# Mutating a minibinder against an antibiotic biosynthesis monooxygenase

An arginine stands among the leucines on a helical face of the target, a bacterial antibiotic biosynthesis monooxygenase. Its side chain offers both a hydrocarbon stem to lean against and a positively charged tip. A 94-residue minibinder is modelled against this face. All structures and binding effects described here are computed predictions, not measurements.

Target sequence: MIFVIFEVVVHPEAMDKYLLLAAELKQELEKTPGFIRAQRFQSIGDECKLLSLSVWENEQAVDQWRQNLAHRLSQRQGHYELFASYTLSVAQKIRQYTQEERSQAPQDSQEFLHTSFNEKH

Starting binder sequence: GIEDVYSKFERIARIFGAEGTAEFDGDTATLTITLKGHRMREIATEKPDGTFDFFFEHIDKNGRVLEVEADDITENQVKIDAIMLAIYFLLSAQ

The binder's second helix runs past that arginine, target R72, and covers target L21, L25 and L29. Its first helix lies beside target L20 and E24, and its fifth strand reaches target Q75. Every mutation is in the binder, and each design is made from and compared with the running best, initially the starting sequence.

## Q77I/I80L/I87W

Q77I/I80L/I87W is predicted to be strongly deleterious. Originally, these second-helix residues meet the target at Q64 (position 77), L29 and W65 (80), and L21 (87). The mutant has no reliable pose. Tryptophan may be too bulky here, but its effect cannot be separated from the others.

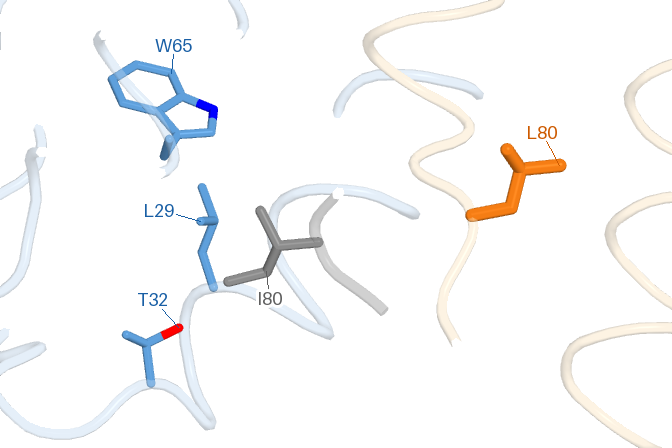
I80L overlaid on the earlier pose near target L29, T32 and W65, with the old side chain gray, the new one orange and target residues blue. Here and below, any dashes link polar atoms that lie close in one sampled model; the text goes by what most predictions agree on, which may be fewer bonds.

## N76L

Predicted binding is far weaker with N76L. Binder N76, on the second helix, hydrogen-bonds to target T32. Leucine is similar in size but cannot make that side-chain bond, which may explain why the binder is no longer placed with confidence.

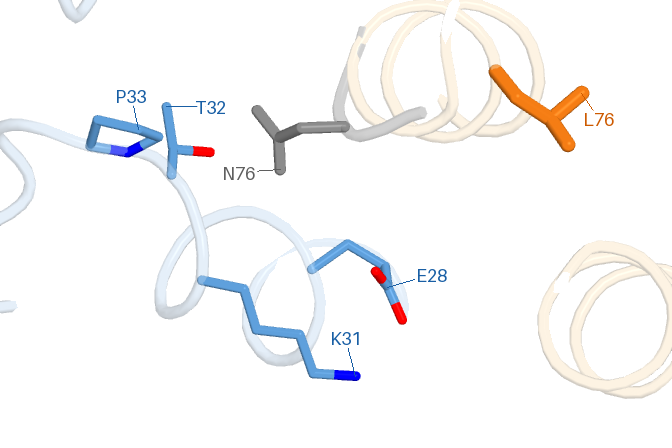
N76L superimposed on the earlier pose, beside target E28, K31, T32 and P33.

## L66Q/N76I/D81S

L66Q/N76I/D81S is computed to be highly unfavorable. It alters the strand residue touching target Q75 and the helix residues hydrogen-bonded to target T32 and N68, leaving the pose uncertain. A nonpolar residue at 76 is again a suspect, though not the only one.

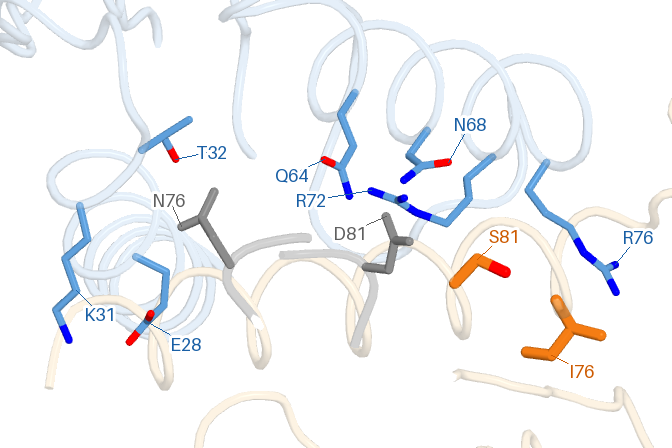
N76I and D81S laid onto the earlier pose, near target T32, N68 and R72.

## M84Q

M84Q is predicted to be beneficial. Midway along the second helix, methionine rests against target N68, L69 and R72, whereas glutamine meets target L25. Elsewhere, binder H58 gains target Y80, and binder Y88 gains target L73 and L82, while binder L91 loses L82. Glutamine keeps a similar reach with a polar tip, and may let the helix settle differently. This design becomes the running best.

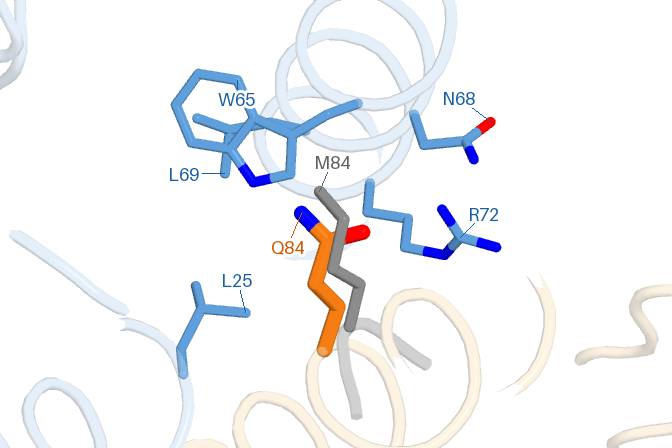
M84Q among target L25, W65, N68, L69 and R72.

## E67D

E67D is predicted to be neutral. Binder E67, on the fifth strand, has no steady partner, while the shorter aspartate forms a salt bridge with target R76. Target R72 also gains a salt bridge from binder E69 and a hydrogen bond from binder Q84. Added contacts do not guarantee a gain, and the running best keeps E67.

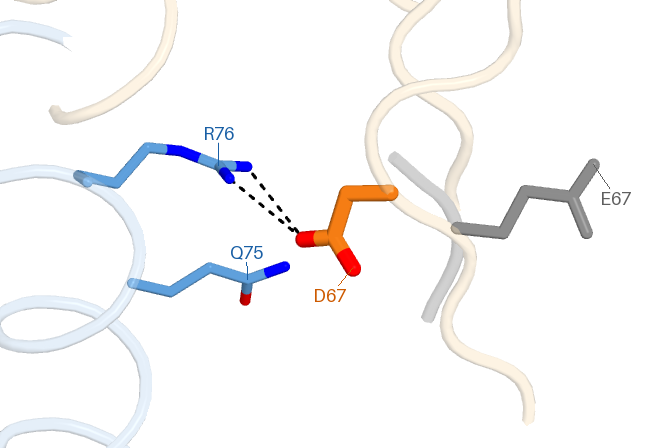
E67D beside target Q75 and R76.

## F89L

The F89L design is expected to be a much weaker binder. Binder F89, on the second helix, makes no lasting target contact, yet the mutant lacks a dependable pose. Contacts do not explain this; perhaps the ring supports the binder's own fold.

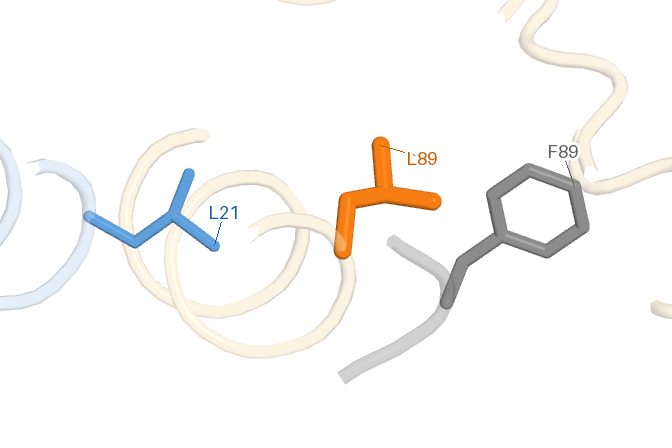
F89L overlaid on the earlier pose, with target L21.

## K36R/I83Y/L85F

K36R/I83Y/L85F is predicted to be very harmful. Binder loop residue K36 has no regular partner, but on the second helix I83 fits against target L25 and E28, and L85 against target R72. No convincing complex emerges, possibly because aromatic rings crowd these contacts.

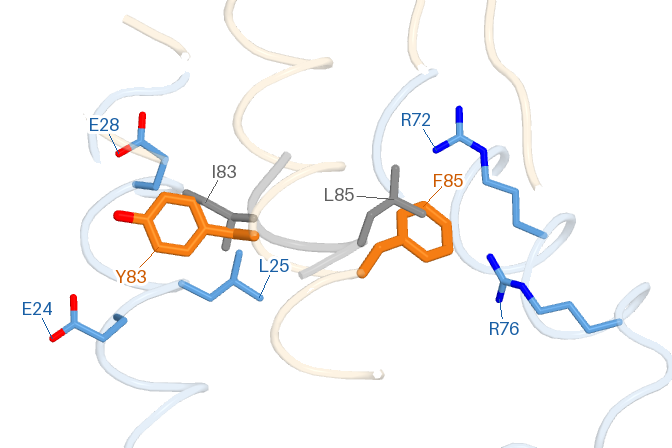
I83Y and L85F with target E24, L25, E28, R72 and R76.

## S7A/K8V/Q94N

With S7A/K8V/Q94N, predicted binding is much weaker. On the first helix, S7 has no steady contact, while K8 forms a salt bridge with target E24 and a hydrogen bond with target Q27. The binder's terminal Q94 hydrogen-bonds to target K17. The mutant's placement is uncertain. Valine cannot replace lysine's polar interactions, but shortening residue 94 may matter too.

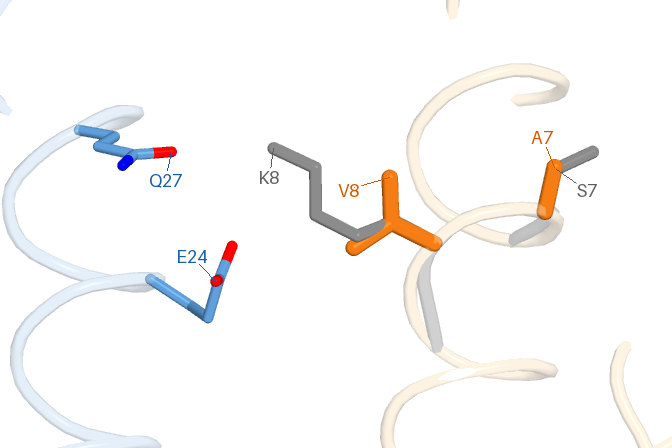
K8V and S7A laid onto the earlier pose, near target E24 and Q27.

## L66V/I83V/Y88T

L66V/I83V/Y88T is computed to be favorable. Binder L66 only grazes target Q75 and R76, whereas V66 rests on target Y80. Valine at 83 keeps target L25 and E28 and adds E24. Threonine at 88 retains target R76 but gives up tyrosine's contacts with R72, L73 and L82.

Binder E67 and E69 now pair with target R76 and R72 respectively, and binder K8 leans on target E24, although binder K79 loses its salt bridge to target E28. Smaller side chains may allow a closer fit, but no single mutation can claim the credit. All three join M84Q in the running best.

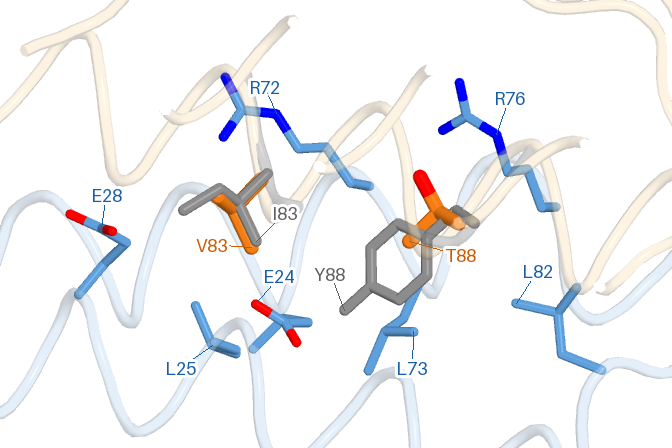
Y88T and I83V with target E24, L25, E28, R72, L73, R76 and L82.

## D81A

D81A is predicted to be severely deleterious. Binder D81, on the second helix, hydrogen-bonds to target N68 and lies against target R72 in a salt bridge. Alanine offers neither polar interaction and yields no trustworthy pose, suggesting that the carboxylate anchors the helix.

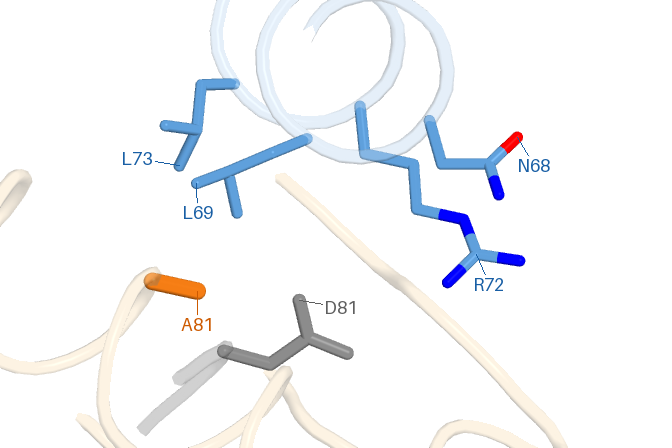
D81A beside target N68, L69, R72 and L73.

## E67D/V83T/T88D

E67D/V83T/T88D is expected to give a far weaker binder. Position 67 keeps its salt bridge to target R76, and D88 adds one to target R72. However, binder positions 8, 9 and 83 lose their packing against target E24, and binder I80 loses target L29. The extra charge pair may not repay the looser fit.

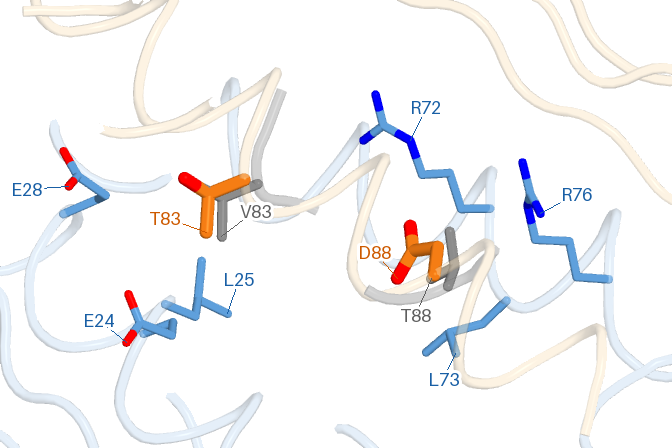
V83T and T88D with target E24, L25, E28, R72 and R76.

## H58Y/T88Y/S92R

H58Y/T88Y/S92R is computed to be very unfavorable. Beforehand, binder H58 on the fourth strand skims target R76, while helix residues T88 and S92 contact target R76 and Y80 respectively. All three grow, and the pose becomes unreliable. Crowding is plausible, although earlier designs accommodate tyrosine at 88.

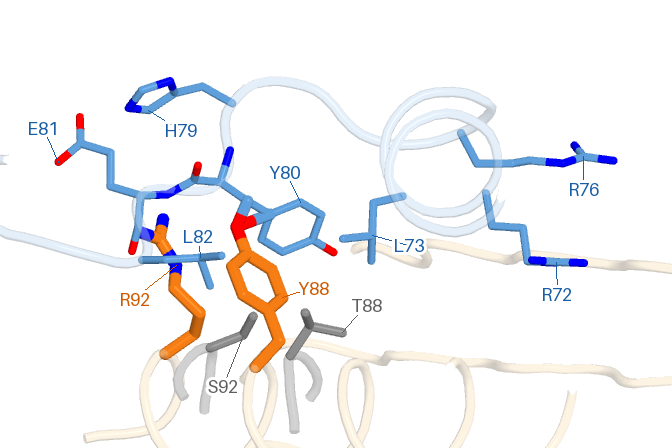
T88Y and S92R near target R72, R76, Y80 and L82.

## L85N

Predicted binding is far weaker after L85N. Binder L85 lies against target R72; asparagine keeps that contact and adds a hydrogen bond, while binder V83 loses target E24. Leucine may suit the arginine's nonpolar stem better, and the new bond may not offset the cost of stripping water from an amide.

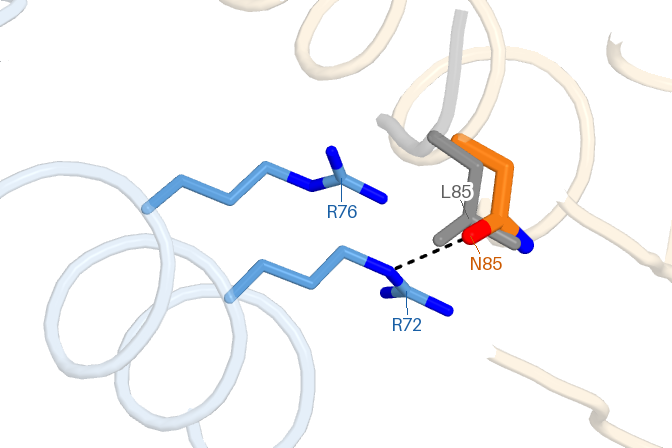
L85N next to target R72 and R76.

## H38N/I87V/T88I

H38N/I87V/T88I is predicted to be highly harmful. In the running best, H38 on the third strand brushes target Y80, I87 covers target L21 and L25, and T88 meets target R76. The mutant cannot be placed confidently. Trimming I87 could leave a gap over the leucines, but that change is not tested alone.

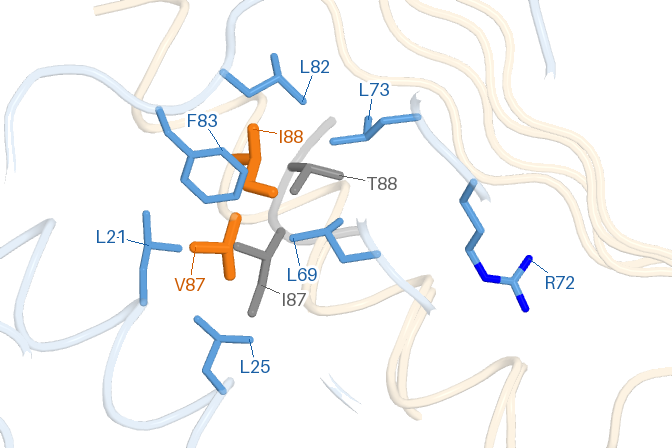
T88I and I87V near target L21, L25, R72 and L73.

## I15T/E67R/K79R

I15T/E67R/K79R is computed to be strongly unfavorable. First-helix position 15 still touches target L20. Where K79 hardly reaches target E28, R79 bonds to its side chain and backbone and touches target K31; binder K8 also pairs with E28. Yet the strand's salt bridges to target R76 and R72 vanish, as does packing by binder K8 and F9 on target E24. Placing a positive charge at 67, near the target's arginines, is a plausible cause.

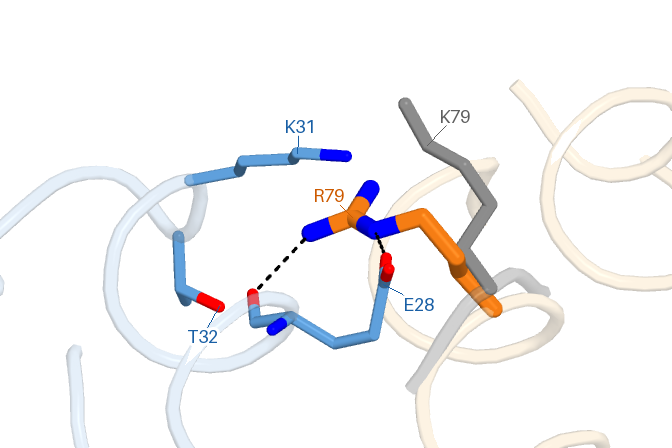
K79R beside target E28, K31 and T32.

## H38I

The H38I design is expected to be a much weaker binder. Histidine's marginal contact with target Y80 disappears, along with the salt bridges from binder E67 and E69 and binder Q77's contact with target Q64. Binder K79 gains packing on target E28. These scattered changes suggest that isoleucine shifts how the sheet sits against the target.

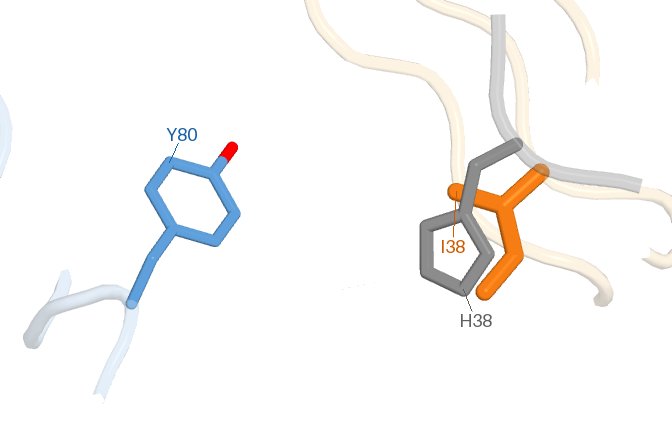
H38I with target Y80.

## E67D on the L66V/I83V/M84Q/Y88T background

Here E67D is predicted to be beneficial. Glutamate and aspartate both form a salt bridge with target R76, so the contacts do not explain the gain. The same mutation is predicted to be neutral before L66V/I83V/Y88T, suggesting that the preferred length depends on the surroundings. E67D enters the running best.

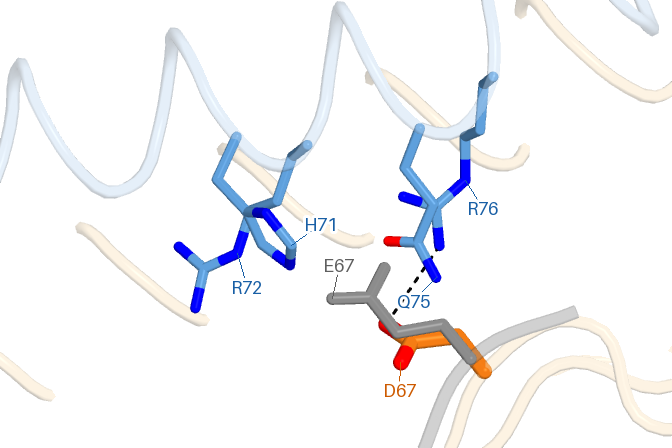
E67D among target H71, R72, Q75 and R76.

## L66V/E67D/I83V/M84Q/Y88T

The best design overall carries L66V/E67D/I83V/M84Q/Y88T. It is expected to be a far stronger binder than the start, and its interface is modelled with confidence. Binder Q84 now touches target L25 and L69, and hydrogen-bonds to target R72 and the backbone of target W65 and L69.

Final binder sequence: GIEDVYSKFERIARIFGAEGTAEFDGDTATLTITLKGHRMREIATEKPDGTFDFFFEHIDKNGRVVDVEADDITENQVKIDAVQLAITFLLSAQ

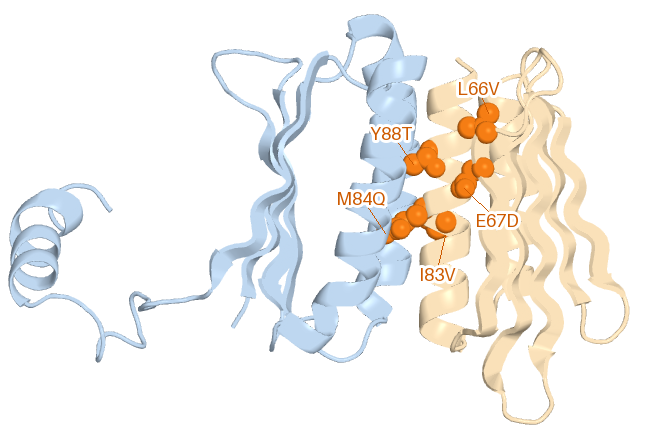
The final complex, with the target pale blue, the binder pale orange and side chains that differ from the start as orange spheres.

## What this target wants from a binder

Around target R72 and R76, the predictions favor acidic partners combined with close packing: aspartate at binder positions 81 and 67, glutamine at 84 and leucine at 85, with E69 supplying another salt bridge. Aliphatic binder residues I80, V83 and I87 cover the target's leucines, while binder N76 and K8 make polar contacts with target T32 and E24 respectively. Compact side chains at 66, 83 and 88 are favored as a set.

The predictions disfavor nonpolar replacements for binder N76 or D81, asparagine at 85, and combinations that add bulky aromatics to the second helix or a positive charge at 67. They also favor keeping binder F89 and H38, which matter despite having little direct contact with the target when they are tested.